# Mutations in a nanobody designed against GrpE

Target, the nucleotide exchange factor GrpE from the Parcubacteria group (possibly a single domain): MSEQFKGEKGPASENLEDQKHRELQEAMDEEDRIMREIDNVLASTQDKAEAEKIVLEKLAPLMDEAMKKSSEALRVWLDTMREASERERKELNDMEKDLGKE

Starting nanobody (VHH): QVQLQESGGGLVQAGESLRLSCAASGGTDGIEAMGWFRQAPGKEREFVASIEISDGGTYAMDFVKGRFTISRDNSKNTLYLQMNSLKPEDTAVYYCAALVEFEYGGGTIYIDYWGQGTQVTVSS

Folding the sequences together gives this model.
């Protein structure tokens, strides 16, 4: 029932583009939040060695993961845009063929 | 380690054109894609357009289709965004981005590099 219902609801590509765009935005926003936290620790901690220790031990692993997610999300978004462009071109070509037959 | 520097922003009137440039330097051989994003005051950064380096394919959001054209000068490692028929809602800081694929025996990773942005302001 639900799987047949999904198949009849139309193409998922419109929702997919919005979803992948939002995932990219969320990844970039998380990277920005961690960068601000690093800046805050560096600015607010007088002992420079202690500030660097906090950054290296707590924030750097989070930043590494956020950067990986952001770059992966960007690659996925660019692929999604390519696929949407190719689909639009095919639909226009098919419409021209149908008009020419009639 | 890719460095990106945008230029070409400024103040223009609605209907006018601007061309943004982004010079890439450093380890540019691994760049797979480049693109432009923008961020208007109080809004999230949003994708505008991109170009794939391998085949030169370009892709742009519907809100700029027909008005903005992305291109790249391979001899200078410079990305461009030609912006025509500018509207007040195009006002934003425009950022250049590069996506780099790094391959080694353990797999493939991606790194994204960003410029500091250039301000575009379109008055009505």
């Amino acid at each position: 029932m639900s799987e047949q219902f999904k198949g009849e609801k139309g193409p998922a590509s419109e929702n997919l583009e919005d979803q992948k765009h939002r995932e990219l935005q969320e990844a970039m926003d998380e990277e920005d939040r961690i960068m601000r936290e690093i800046d805050n620790v560096l600015a607010s901690t007088q002992d420079k060695a202690e500030a660097e220790k906090i950054v290296l031990e707590k924030l750097a692993p989070l930043m590494d993961e956020a950067m990986k997610k952001s770059s992966e999300a960007l690659r996925v978004w660019l692929d999604t845009m390519r696929e949407a462009s190719e689909r639009e071109r095919k639909e226009l070509n098919d419409m021209e063929k149908d008009l020419g037959k009639e | 380690q890719v460095q990106l520097q945008e230029s070409g922003g400024g103040l223009v009137q609605a209907g006018e054109s601007l061309r943004l440039s982004c010079a890439a330097s450093g380890g540019t051989d691994g760049i797979e894609a480049m693109g432009w994003f923008r961020q208007a005051p109080g809004k999230e950064r949003e994708f505008v357009a991109s170009i794939e380096i391998s085949d030169g394919g370009t892709y742009a959001m519907d809100f700029v289709k027909g008005r903005f054209t992305i291109s790249r000068d391979n001899s200078k490692n410079t990305l461009y965004l030609q912006m025509n028929s500018l509207k007040p809602e195009d006002t934003a800081v425009y950022y250049c981005a590069a996506l780099v694929e790094f391959e080694y025996g353990g797999g493939t990773i991606y790194i994204d590099y960003w410029g500091q942005g250039t301000q575009v302001t379109v008055s009505s």

The site was a helical surface where target M28, L74, W77, L78 and M81 offered hydrophobic side chains, bordered by polar residues including S71, R75, D79 and R82. The starting nanobody met it with both framework and CDR residues. Numbering is sequential along each chain and follows no antibody scheme.

All structures and changes in binding were computed, and none was measured experimentally. Every mutation was in the nanobody, and each mutant was built on and compared with the current lead, initially the starting design.

## S50A and D112L

In CDR2, S50 only grazed target L78. In CDR3, D112 hydrogen-bonded to target S70 and rested on S71, but lay near the like-charged E31.

Predicted binding was improved, and this mutant became the current lead. A50 still grazed L78, while L112 made a backbone hydrogen bond to S71 and packed against S71 and L74. Nanobody F37, F47 and Y59 lost contact with target L24, L78 and S85, respectively. Exchanging a repelled charge for hydrophobic packing was a plausible source of the gain, although neither mutation was tested alone.

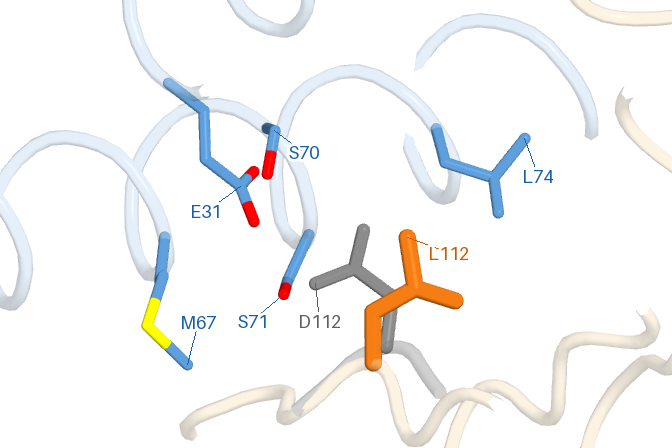
D112L beside target E31, S70, S71 and L74, with the old side chain in gray, the new one in orange and target residues in blue. In every panel, a dashed line is a polar contact in that particular model; the text goes by what most predictions agree on, which may be fewer bonds.

## E52R and Y59F

Both positions lay in CDR2. E52 formed a salt bridge with target R75 while sitting near the acidic D79, and Y59 packed against target L78, M81 and R82.

The pair was predicted to be very harmful, and no reliable binding pose emerged. Arginine at 52 would replace attraction to R75 with repulsion, which may have outweighed any benefit near D79. Y59F removed only a hydroxyl, but this mutant alone could not separate the two effects.

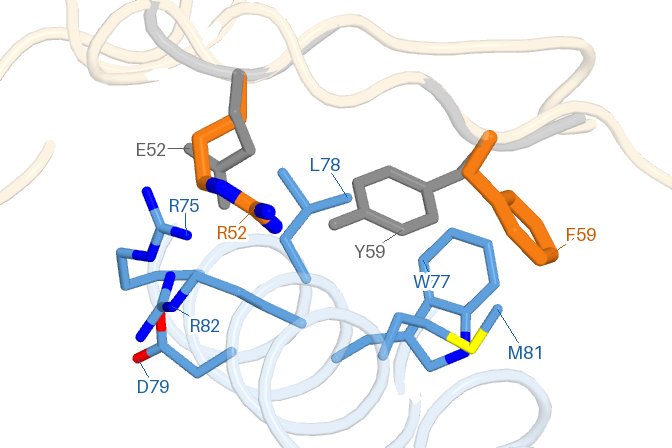
E52R and Y59F, laid onto the earlier design's pose, with target R75, L78, D79, M81 and R82.

## L99V and Y110F

These CDR3 residues shared a patch: L99 lay against target S71, L74 and R75, and Y110 against S71 and R75.

Predicted binding was greatly reduced. The complex could not be modelled with confidence, so new contacts could not be assigned. The shorter, beta-branched valine may have failed to fill leucine's place, or the tyrosine hydroxyl may have mattered.

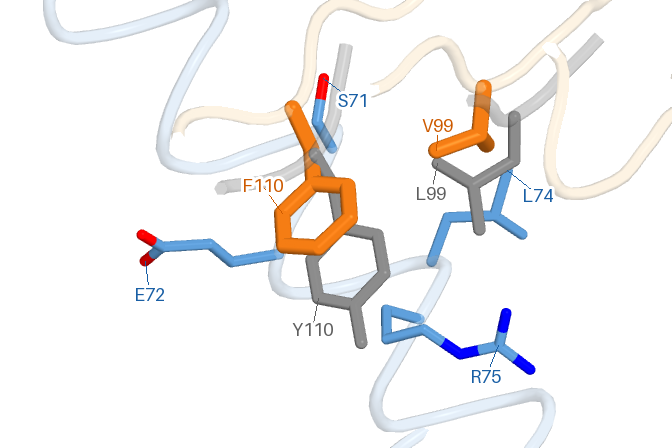
L99V and Y110F with target S71, E72, L74 and R75.

## Y59F and I111F

Y59 of CDR2 covered target L78, M81 and R82, whereas I111 of CDR3 only brushed target S71.

These mutations were predicted to be harmless but brought no gain, and the lead stayed as it was. F59 packed against M81 alone, and F111 remained at the fringe of S71. The tolerance of Y59F here suggested that E52R had been the main problem in the earlier pairing.

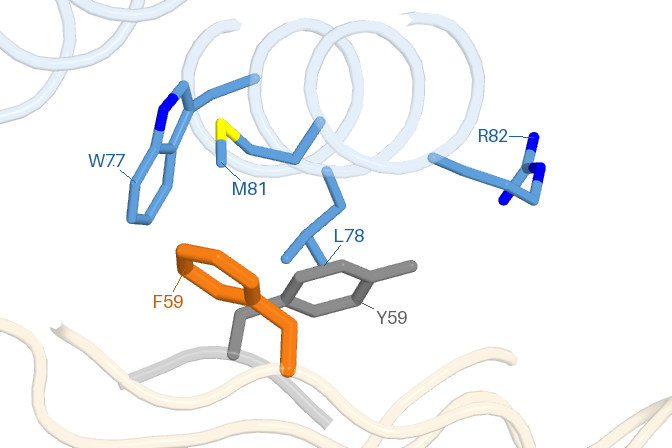
Y59F with target W77, L78, M81 and R82.

## D55L and Y110M

D55, in CDR2, made marginal contact with target R82. Y110, in CDR3, rested on target S71 and R75.

The combination was predicted to be harmful. L55 packed against R82, and M110 kept both of tyrosine's partners while making a backbone hydrogen bond to S71, so the contacts did not explain the decline. Losing an acid near R82 or a broad ring against R75 could have contributed.

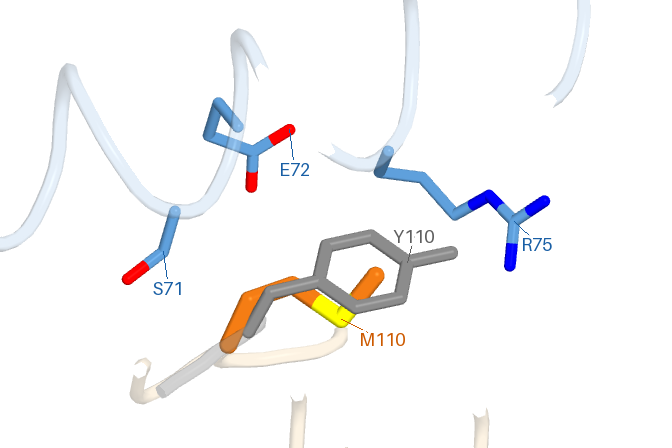
Y110M with target S71, E72 and R75.

## I111L

I111 sat at the CDR3 edge of the interface, in light contact with target S71.

Predicted binding was essentially unchanged, and the mutation was not kept. L111 skimmed target K68 and S71 without settling on either, consistent with a conservative exchange at a peripheral position.

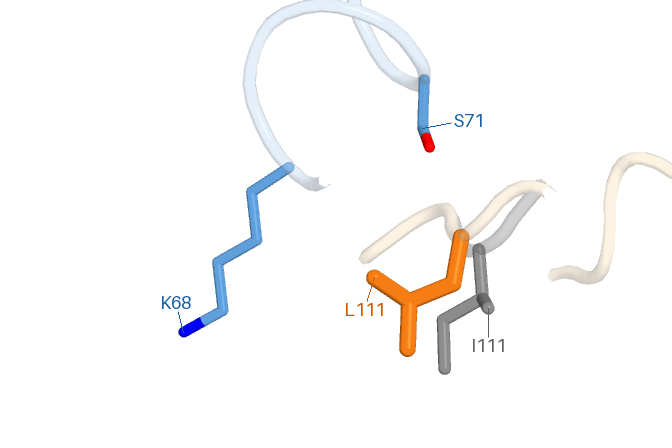
I111L with target K68 and S71.

## Y59D and L99N

Y59 in CDR2 packed against target L78, M81 and R82, and L99 in CDR3 against target S71, L74 and R75.

A large reduction in binding was predicted. D59 retained only M81. N99 hydrogen-bonded to S71, including its backbone, and still lay against S71 and L74, but lost R75. Elsewhere, nanobody D55 gained a salt bridge to target R82, I111 reached target M67 and L112 reached target S70, while nanobody R45, M61 and Y110 lost their packing on target M28, H21 and S71, respectively. The new interactions apparently could not repay the loss of nonpolar surface at the mutated positions.

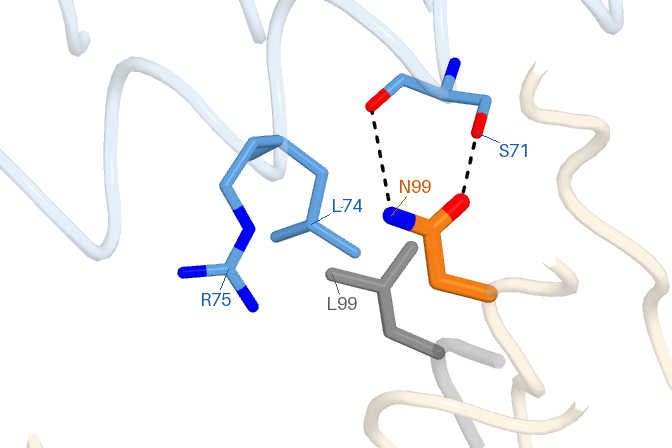
L99N with target S71, L74 and R75.

## Y104D and I111L

Within CDR3, Y104 had no persistent contact with the target, and I111 only brushed target S71.

Together the mutations were predicted to be helpful, and both were carried into a new lead. D104 likewise made no lasting contact, but L111 now packed against target K68, whose long aliphatic stem can suit a leucine. Because I111L alone had been neutral, the gain appeared to require Y104D, by itself or in combination. An effect on loop conformation was possible, but the contacts did not show how D104 acted.

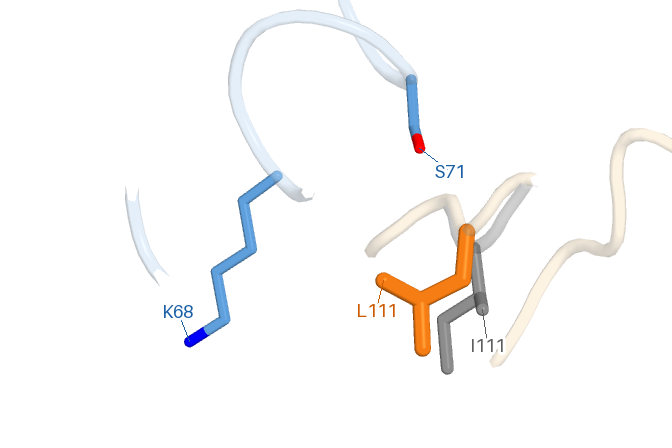
I111L with target K68 and S71.

## Y59R and L111P

In the current lead, Y59 of CDR2 lay against target M81 and R82, and L111 of CDR3 against target K68.

Predicted binding was reduced. R59 packed against L78, M81 and R82 and hydrogen-bonded to the L78 backbone, but brought a positive charge close to R82. P111 lost K68 and only grazed target S71, and the neighbouring nanobody Y110 exchanged its packing on S71 for a backbone hydrogen bond. Charge repulsion, proline's constraint on the loop, or both could have been responsible.

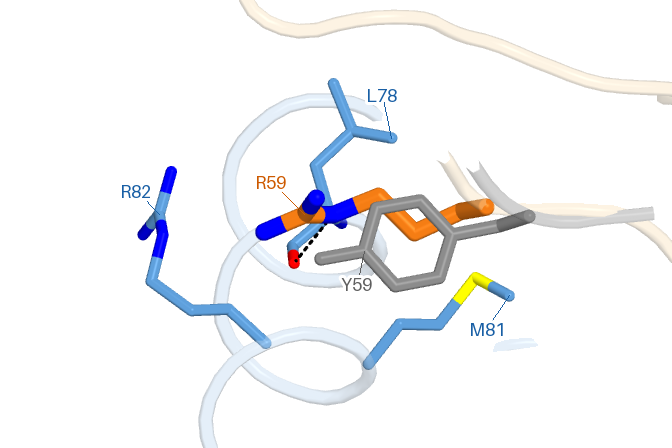
Y59R with target L78, M81 and R82.

## E52L and Y110R

E52 of CDR2 formed salt bridges with target R75 and R82, although D79 remained nearby. Y110 of CDR3 packed against target S71 and R75.

This mutant was predicted to bind less well than the lead. L52 packed against target L78 and R82 in place of the salt bridges. R110 formed a salt bridge with target E72, but lost S71 and lay against the like-charged R75. Both changes made the surroundings of R75 more positive, which probably outweighed the new contacts.

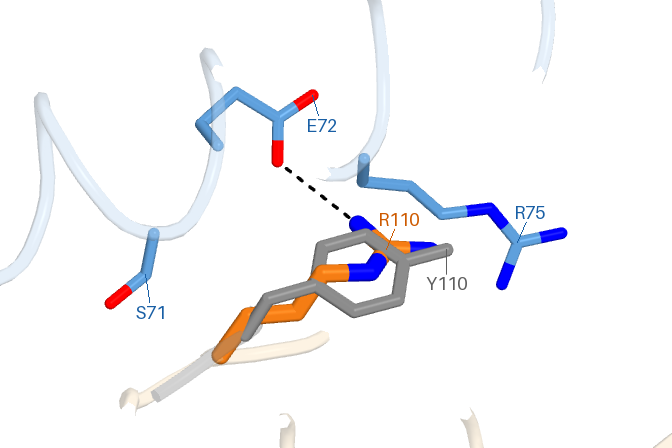
Y110R with target S71, E72 and R75.

## F102E

F102, in CDR3, had no consistent partner on the target.

The mutation was predicted to be harmless, with no benefit, and was not adopted. E102 also stayed clear of the target, which likely explained why replacing a ring with an acid mattered so little.

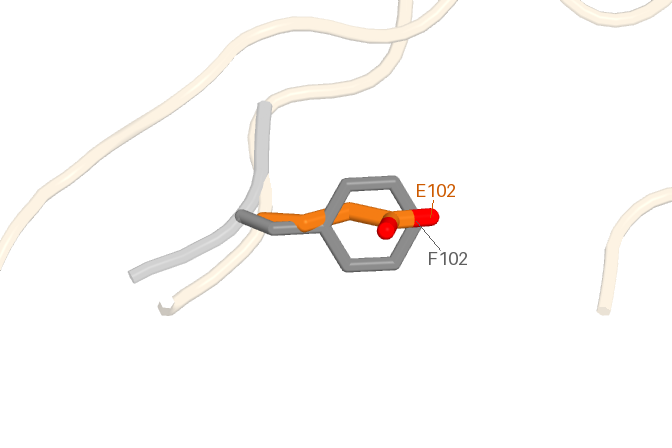
F102E, with no target residue close enough to be drawn.

## L111M and L112F

In CDR3, L111 rested on target K68. L112 packed against target S71 and L74 and made a backbone hydrogen bond to S71.

Predicted binding was sharply reduced. M111 left K68 and only skimmed target M67 and S71. F112 preserved leucine's interactions and added target S70, so the contacts gave little reason for so large a drop. The lost K68 packing or a poor fit of the bulkier ring may have contributed.

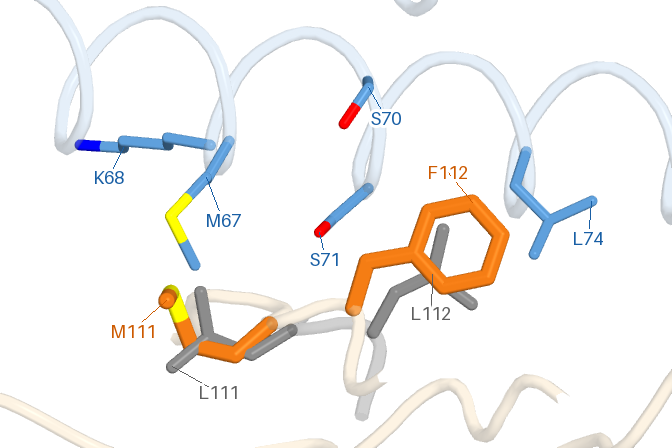
L111M and L112F with target M67, K68, S70, S71 and L74.

## L99F

L99, in CDR3, fitted against target S71, L74 and R75.

This single mutation was predicted to be very harmful, leaving no dependable pose. Phenylalanine preserved the hydrophobic character, so the likely difficulty was a rigid ring too large for the space against the helix.

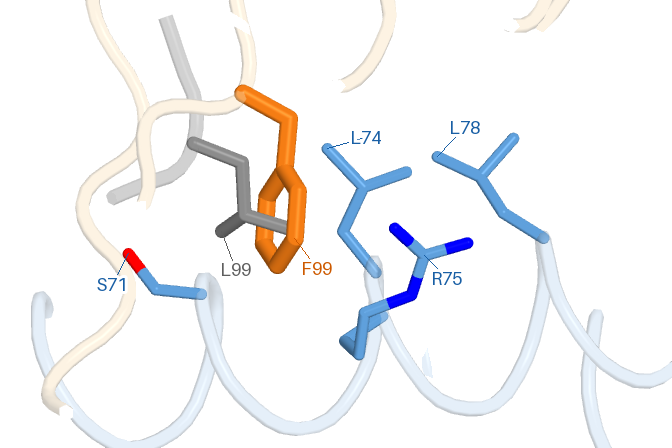
L99F with target S71, L74, R75 and L78.

## L99M

The same CDR3 leucine, in contact with target S71, L74 and R75, was replaced by methionine.

Predicted binding was reduced, though less severely than with phenylalanine. M99 kept L74 and R75 but lost S71. The flexible, unbranched chain could apparently be accommodated without reproducing leucine's fit. Together with the valine, asparagine and phenylalanine mutants, this suggested that the position selected for shape as well as hydrophobicity.

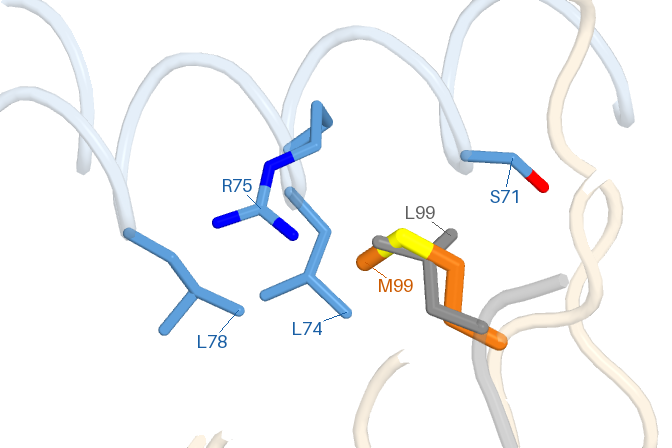
L99M with target S71, L74, R75 and L78.

## Y59N and L99F

Y59 of CDR2 packed against target M81 and R82, while L99 of CDR3 contacted target S71, L74 and R75.

The prediction was for greatly reduced binding, with no well-defined pose. L99F alone had done the same and was enough to account for the result, so the effect of Y59N remained unknown.

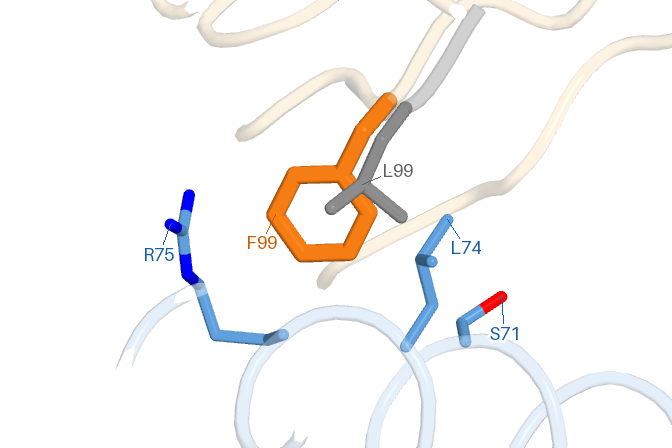
L99F with target S71, L74 and R75.

## F102L and I109V

Neither F102 nor I109, both in CDR3, made sustained contact with the target.

Predicted binding was about unchanged, and the current lead was retained. L102 and V109 also stayed off the interface, so shrinking these side chains presumably removed nothing that the complex relied on.

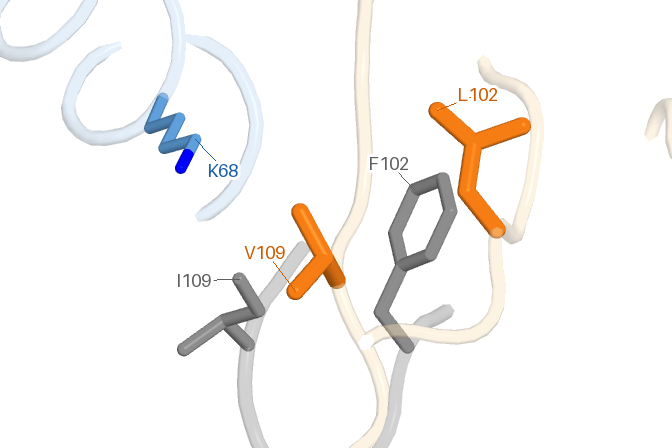
F102L and I109V with target K68.

## A33L

A33, in CDR1, only just reached target L78.

The mutation was predicted to be helpful and was carried forward. L33 packed against L78, and nanobody F47 and Y59 regained contact with that residue. Nanobody D55 formed a salt bridge with target R82, while E52 lost its own bridge to R82. The longer side chain probably filled a gap and consolidated the hydrophobic cluster around L78.

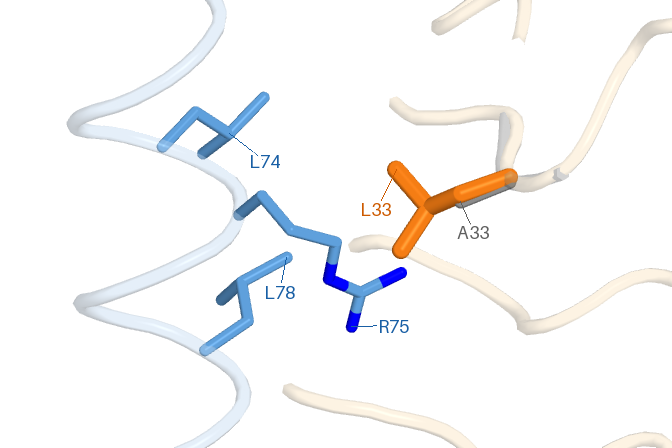
A33L, with the old binder laid onto the new pose, beside target L74, R75 and L78.

## The resulting design

The best design carried A33L, S50A, Y104D, I111L and D112L. Its predicted binding was greatly improved over the start, and its interface was modelled with confidence.

Final nanobody: QVQLQESGGGLVQAGESLRLSCAASGGTDGIELMGWFRQAPGKEREFVAAIEISDGGTYAMDFVKGRFTISRDNSKNTLYLQMNSLKPEDTAVYYCAALVEFEDGGGTIYLLYWGQGTQVTVSS

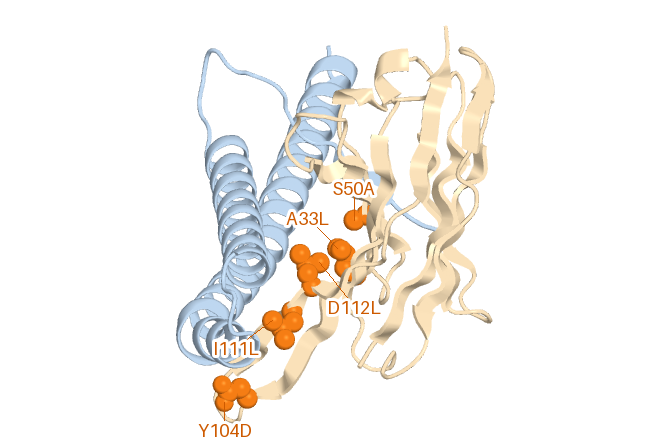
The whole final complex, with the target in pale blue, the nanobody in pale orange and side chains that differ from the start as orange spheres.

## What the predictions favored at this site

The predictions favored closely fitted hydrophobic side chains along the helix bearing target S71, L74 and L78. Leucine was preferred at nanobody 99, against S71 and R75, and at 33, against L78. Leucines at 112, against S71 and L74, and at 111, against K68, also featured, although each entered with a second mutation. Nanobody Y110 covered S71 and R75, and Y59 covered L78, M81 and R82, with phenylalanine tolerated at 59. Framework F37, F47 and M61, never varied, completed the packing on target H21, M28, L74, W77 and L78, while framework E44 and R45 hydrogen-bonded to target Q25.

Acidic side chains suited the target's arginines, with nanobody E52 paired to R75 and D55 to R82. Positions 102 and 109 tolerated the changes tried, and aspartate at 104 accompanied a gain without a steady target contact.

The predictions argued most directly against replacing L99. Evidence from paired mutations also discouraged removing the acids at 52 and 55, placing arginine at 52, 59 or 110 near the target's arginines, and introducing proline at 111 or a bulky ring at 112. Additional hydrogen bonds or salt bridges did not rescue mutants that gave up existing packing or introduced a like charge.